Target, a MoaD/ThiS family protein from Myxococcia: MKIKVRLFGAFRNYGNGSLLEVELDPGATVAALREALRVHVKEPRLLSDSAFADETAVLIDAQVLRDGTTVAVLPPVCGG

Starting antibody Fv: VH: EVQLVQSGAEVKKPGESLNISCKASGYSFTSSWIAWVRQLPGKGLEWMGIIYPGNSGTRYSPSFQGQVTISADKSISTAYLQWRSLKASDSAVYYCARFRMRLLSFDLWGRGTLVTVSS VL: QSVLTQPPSVSGAPGQRVTISCAGSSSNIGGFNFYYWYQQLPGTAPKLLIYGNSYRDSGVPDRFSGSKSGTSASLAITGLQAEDEADYYCQSVEYYSGLVIVFGTGTKVTVL

In silico complex, binder last:
Amino acid sequence: MKIKVRLFGAFRNYGNGSLLEVELDPGATVAALREALRVHVKEPRLLSDSAFADETAVLIDAQVLRDGTTVAVLPPVCGG
Amino acid sequence: EVQLVQSGAEVKKPGESLNISCKASGYSFTSSWIAWVRQLPGKGLEWMGIIYPGNSGTRYSPSFQGQVTISADKSISTAYLQWRSLKASDSAVYYCARFRMRLLSFDLWGRGTLVTVSS
Amino acid sequence: QSVLTQPPSVSGAPGQRVTISCAGSSSNIGGFNFYYWYQQLPGTAPKLLIYGNSYRDSGVPDRFSGSKSGTSASLAITGLQAEDEADYYCQSVEYYSGLVIVFGTGTKVTVL
Repeated sequence: MKIKVRLFGAFRNYGNGSLLEVELDPGATVAALREALRVHVKEPRLLSDSAFADETAVLIDAQVLRDGTTVAVLPPVCGG
Repeated sequence: EVQLVQSGAEVKKPGESLNISCKASGYSFTSSWIAWVRQLPGKGLEWMGIIYPGNSGTRYSPSFQGQVTISADKSISTAYLQWRSLKASDSAVYYCARFRMRLLSFDLWGRGTLVTVSS
Repeated sequence: QSVLTQPPSVSGAPGQRVTISCAGSSSNIGGFNFYYWYQQLPGTAPKLLIYGNSYRDSGVPDRFSGSKSGTSASLAITGLQAEDEADYYCQSVEYYSGLVIVFGTGTKVTVL
């Protein structure tokens, strides 16, 4: 299952731009995505306090992700 | 016990300064935002601004930019709302509230501080 | 500043259903846009009811429900009880180039 991740503010990686693709097991939750992102972001300690969202809703950790979904990850600090 | 404890009611005159406080207990002060919300008599809630005590990052509502100062002291888990010079129109209840960035919501509120400014 | 408009008041008898609307303009909806609901009992601080459009906060009875359609949101209270008499506020959060928080104008619910 592939999830497209839009990174904001402090989570942007050098040379990576704002969009990332993460592979997860089928049926994975937002909690699994939050954990998987730790190796992909600049300040992984901020992930525990970050909002995960799609176009329509804030996503809670128990929520099951759908293949090909785009998820925005919003850190507690909005950059500049 | 998880709570926000606000300083007591204030009676002031126009032109006086004021600093009201919001002390957090029962959770990690540096891991959540603290916001200030004004409620004018008989009116609704107005977001004034917000601070992230972990790095002191602060953001103001455009309506309150330059009107007040929001700060935090990590050593005593306390956030502050400060006026240099009060106006009669500042008479209101002021709430502090914890904003959980994770869910983008205010899940914990102080009891409010009544500020009365009259000549 | 953006405004979220709510009816000033609604009323119902015990056991009835009431609905509170929350309507914004398109300028309030730039970027990511989510709706929240708070209950303020007389003489007390607000309390979170609904977050992320439709999720109930811990301990909130399931007779409270939130929904969103386009640029408006709705809170429904079924099985209305005397203890539900309070002011109710919607709130939006926008996160485009920065965090923006807007509260609705508020609705008084009266239980007859």

The site combines strand residues such as A51, A53 and L74 with loops spanning D54–D61 and P75–G79, offering nonpolar surface, acidic side chains and exposed backbone. Antibody residues carry VH or VL and are numbered sequentially along each chain; all others belong to the target. Structures and effects alike are computed rather than measured, with each effect resting on a model's rating of the predicted interface. The reference is the best design so far.

## Step 1

Q: What follows from VL Y51G in the framework together with VL Y55D in CDR-L2?

A: The variant ranks lower and cannot be placed confidently on the target. VL Y55 lay against I60 and hydrogen-bonded to Q63, while VL Y51 grazed I60. Lost rings or added charge near an acidic loop could be responsible. The start remains the reference.

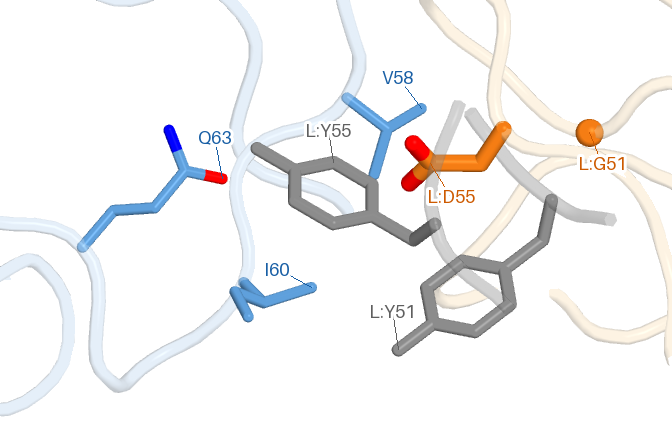
VL Y55D and VL Y51G near V58, I60 and Q63, with old side chains gray, new ones orange and target residues blue. These views use one predicted model apiece and draw its polar contacts as dashes; only those that persist from model to model count as bonds in the text.

## Step 2

Q: How do VH Y52W in CDR-H2 and VH M101W in CDR-H3 fare?

A: The modelled interface improves, and both are kept. VH M101 touched L74, P75 and P76; tryptophan covers S50, A51 and P75–V77 and hydrogen-bonds to the L74 backbone. VH W52 trades a D49 hydrogen bond and packing on P76 and V77 for C78, while VH W33 loses its bond to P76. A broad ring plausibly suits the prolines, but neither substitution is tested alone.

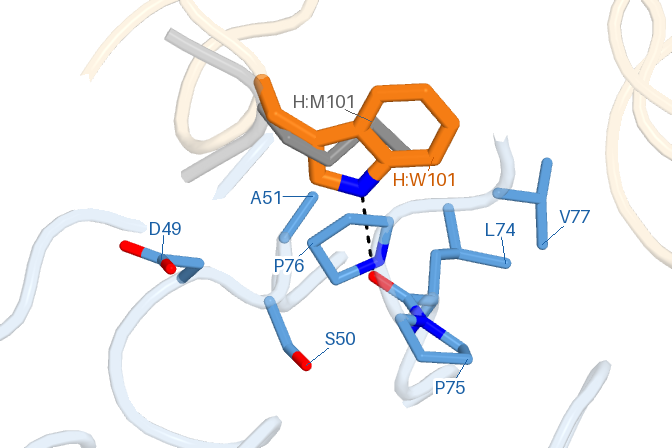
VH M101W beside D49–A51 and L74–P76.

## Step 3

Q: What does VH L104N do in CDR-H3?

A: The predicted effect is strongly negative, so leucine stays. It rests on A51, and with asparagine no reliable pose emerges. An amide of similar size probably makes a poor partner for alanine's methyl group.

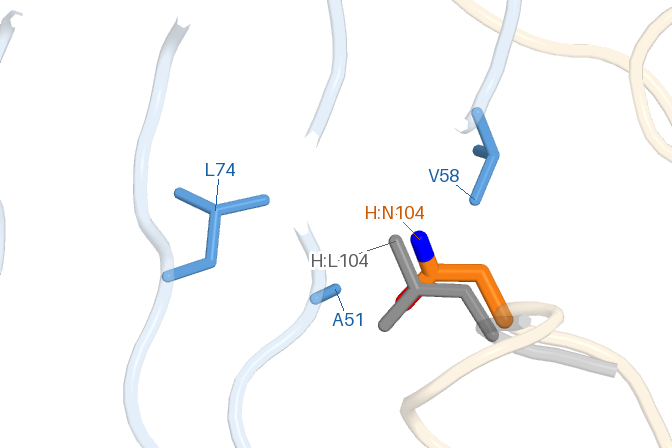
VH L104N overlaid on the reference pose, with A51, V58 and L74.

## Step 4

Q: Where does VL F34L, in CDR-L1, rank?

A: It ranks higher and becomes the reference. Leucine keeps the ring's contacts with A53, A57 and V58. Meanwhile VH L103 and VL Y55 gain packing on V58, and VL F32 on A53, suggesting that a smaller hydrophobic residue lets its neighbours settle closer.

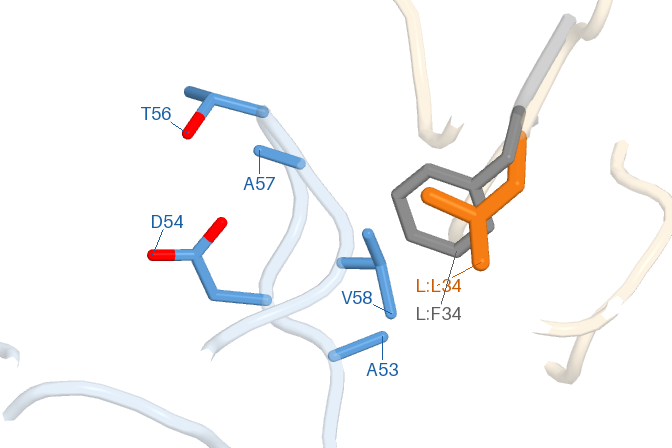
VL F34L with A53, A57 and V58.

## Step 5

Q: What happens with VL F32D, also in CDR-L1?

A: The modelled interface deteriorates sharply, and the reference stands. Phenylalanine spans A53–E55, T70 and A72; the aspartate variant has no dependable placement. It likely both sacrifices packing and brings repulsion from D54 and E55.

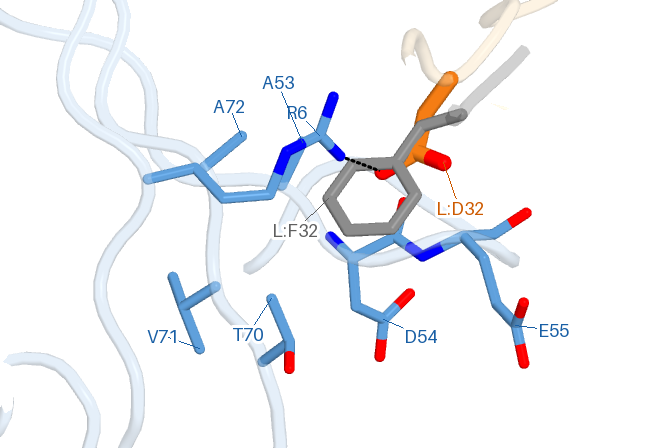
VL F32D among A53–E55, T70 and A72.

## Step 6

Q: What comes of VH G57S and VH T58R in CDR-H2, plus VL Y95F in CDR-L3?

A: The predicted effect is negative, and none is kept. Lacking the hydroxyl, VL F95 retains F8 and L74 but loses the hydrogen bond to the P75 backbone and packing on P75 and V77. VH T58R gives up a backbone bond with G79, while VH S57 stays peripheral. Either missing bond could matter.

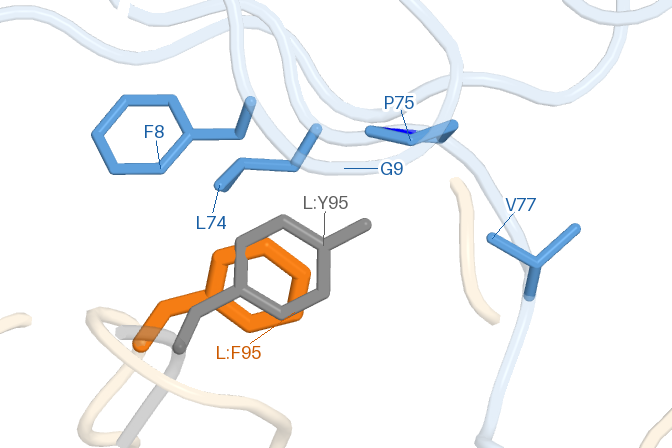
VL Y95F with F8, L74, P75 and V77.

## Step 7

Q: How does pairing VH N55T in CDR-H2 with VL F32L turn out?

A: The ranking is about the same, and the reference is retained. Neither residue at VH 55 makes lasting contact. VL L32 keeps only A72 of the ring's partners, so the contacts do not readily explain the tolerance; staying nonpolar may be enough.

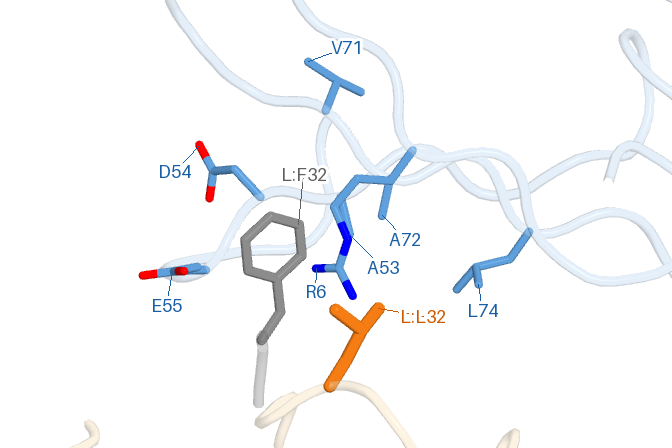
VL F32L near A53–E55 and A72.

## Step 8

Q: What is the effect of VH W33R in CDR-H1?

A: The modelled interaction gets weaker, so tryptophan stays. Its packing against D49, P76 and C78 gives way to a hydrogen bond from arginine to the V77 backbone, apparently too little to replace a flat ring.

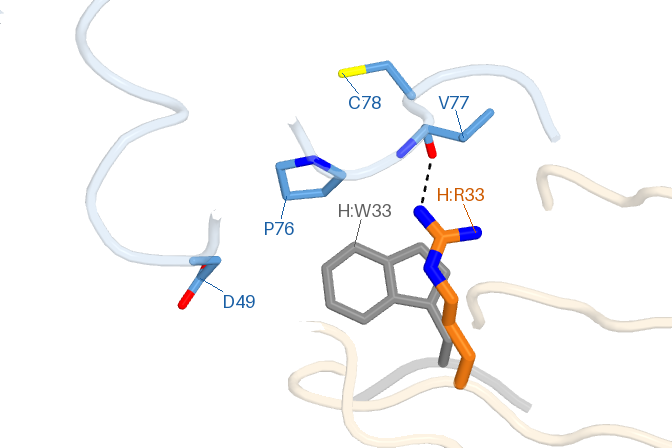
VH W33R with D49 and P76–C78.

## Step 9

Q: What results from VH W101I, VL N53S and VL Y95E, in CDR-H3, CDR-L2 and CDR-L3?

A: The variant ranks far lower, has no trustworthy pose and is dropped. The replaced residues hydrogen-bonded to the backbone of L74, T56 and P75, respectively, and both aromatics covered P75 and V77. Stripping that loop of its partners is a likely cause, though individual shares are unknown.

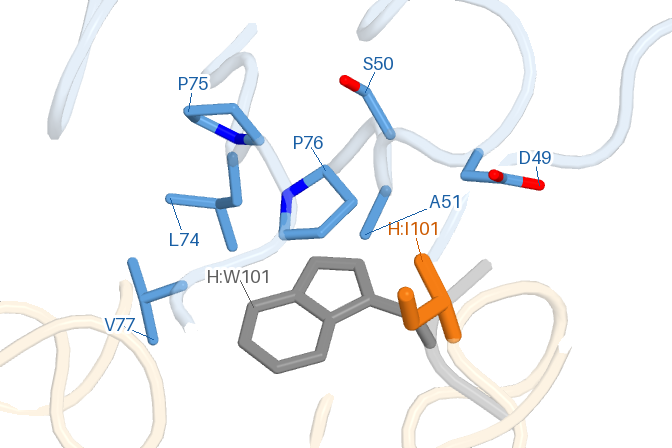
VH W101I overlaid on the reference pose, with S50 and L74–V77.

## Step 10

Q: How do VH G57V, VL Y55H and VL Y96D, in CDR-H2, CDR-L2 and CDR-L3, perform together?

A: The predicted effect is positive, and all enter the reference. Valine packs against G79, which glycine only brushed. VL H55 keeps the packing and backbone bond at V58 but releases A57 and Q63, and VL Y96D removes a faint touch on R12. Elsewhere VL I29 gains F8, VL Y95 gains G9 and VH R102 gains packing on R34, while VH W33 loses P76 and VL F32 loses A53. The benefit may lie in this wider repacking and cannot be assigned to one substitution.

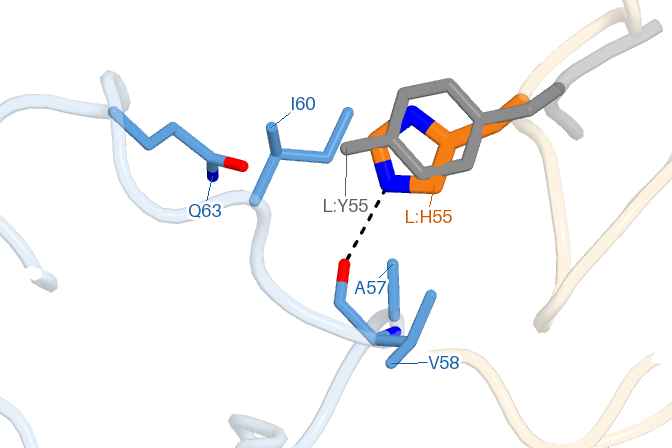
VL Y55H with A57, V58, I60 and Q63.

## Step 11

Q: What does VL I29P do in CDR-L1?

A: It ranks lower and is set aside. Isoleucine sits against F8 and L74, whereas proline merely skims R6 and F8. VL F32 also loses T70, and VL H55 its packing on V58, so proline's constrained backbone may disturb the surrounding fit.

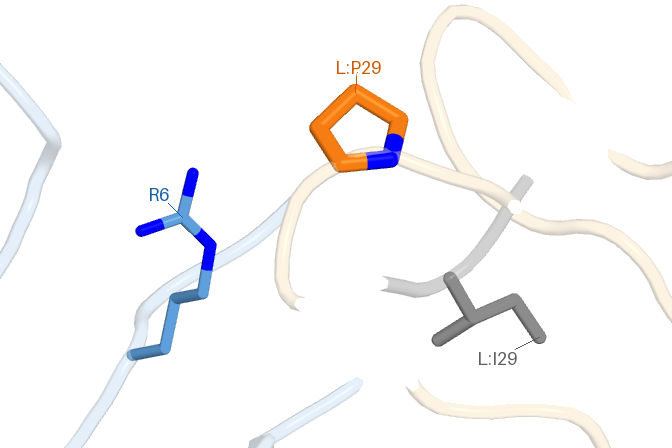
VL I29P near R6, with the earlier antibody overlaid on the new pose.

## Step 12

Q: And what of VL Y95P in CDR-L3?

A: The modelled interaction gets much weaker, so tyrosine stays. Proline still meets F8 and L74 but loses G9, V77 and P75, including the backbone hydrogen bond. A new salt bridge from VL D96 to R12 does not compensate. As step 6 also suggests, tyrosine's reach and hydroxyl seem valuable.

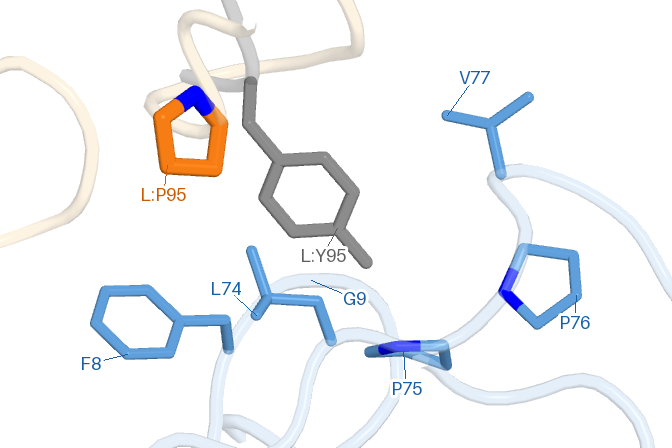
VL Y95P with F8, G9 and L74–V77.

## Step 13

Q: How does VL S54I in CDR-L2 compare?

A: The predicted effect is neutral, and serine is retained. Isoleucine turns a glancing contact with A57 into packing, and VL N53 reaches A57 too. Covering more of this small side chain apparently adds little.

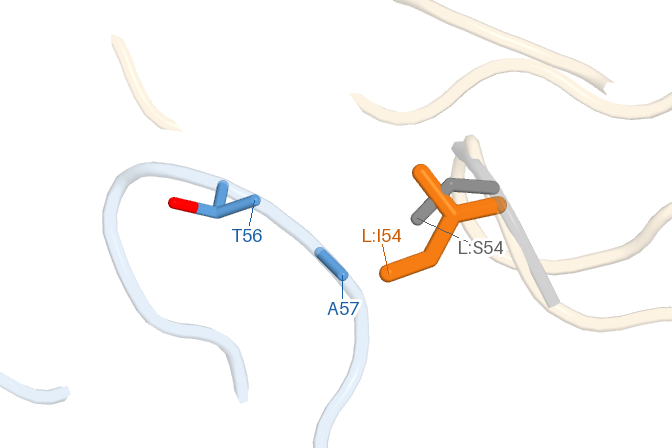
VL S54I beside T56 and A57.

## Step 14

Q: What happens when VL F32N joins VL D96Y and VL L99F, the last two in CDR-L3?

A: The modelled interface deteriorates greatly, and none carries forward. VL N32 bonds to the D54 backbone and touches E55, but abandons R6, F8, T70 and A72. VL Y96 gains F8, and VL F99 keeps V77. A cost for polarity at VL 32 would agree with steps 5 and 7, although the other substitutions may contribute.

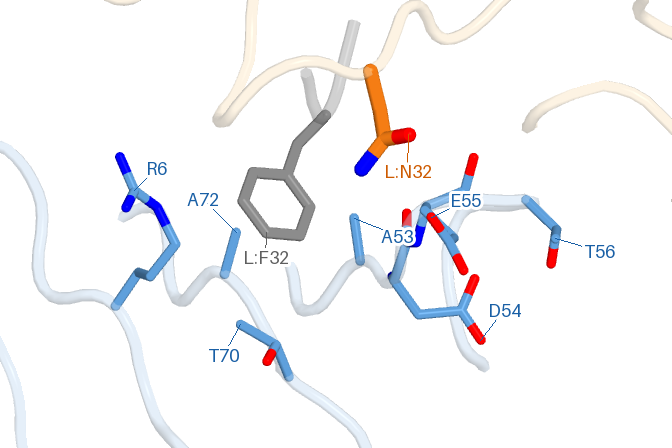
VL F32N with R6, D54, E55, T70 and A72.

## Step 15

Q: Where do VL F32Y and the framework substitution VL Y51R leave the design?

A: It ranks lower, leaving the reference in place. VL Y32 keeps most of the ring's contacts but loses R6 and T70. VL Y51R exchanges packing on V58 for a light touch on I60; VH L103 also loses V58, and VL H55 its backbone bond there. Loosening around V58 or the added hydroxyl could explain the drop.

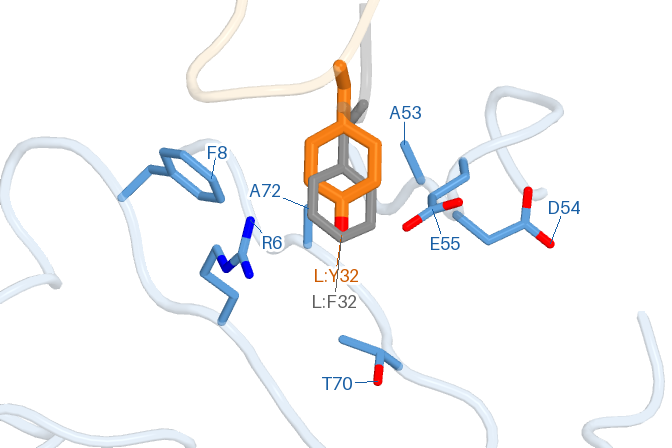
VL F32Y with R6, F8, D54, E55, T70 and A72.

## The resulting design

The best design comes from step 10: VH: EVQLVQSGAEVKKPGESLNISCKASGYSFTSSWIAWVRQLPGKGLEWMGIIWPGNSVTRYSPSFQGQVTISADKSISTAYLQWRSLKASDSAVYYCARFRWRLLSFDLWGRGTLVTVSS VL: QSVLTQPPSVSGAPGQRVTISCAGSSSNIGGFNLYYWYQQLPGTAPKLLIYGNSHRDSGVPDRFSGSKSGTSASLAITGLQAEDEADYYCQSVEYDSGLVIVFGTGTKVTVL

It carries VH Y52W, VH G57V, VH M101W, VL F34L, VL Y55H and VL Y96D. It ranks far higher than the start, and its interface is predicted with moderate confidence.

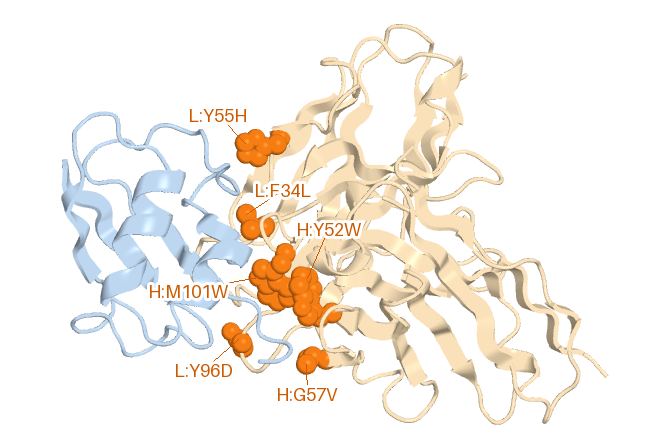
The final complex, with the target pale blue, the antibody pale orange and side chains that differ from the start as orange spheres.

The predictions favor nonpolar packing combined with hydrogen bonds to the target's backbone. Along L74–C78 they favor large aromatics: tryptophan at VH 33 and tyrosine at VL 95, supported by single substitutions, and tryptophan at VH 101, supported only in combinations. Aliphatic residues suit the nearby patches, with VH L104 on A51, VL I29 on F8 and L74, and VL L34, in preference to phenylalanine, on A53, A57 and V58. VL 32 appears to need a nonpolar side chain such as phenylalanine or leucine, and VL Y51 and VL H55 help enclose V58.

The predictions argue against charged or small polar residues at VH 33, VH 104 and VL 32, against proline at VL 29 or VL 95, and against giving up broad packing for an isolated polar contact.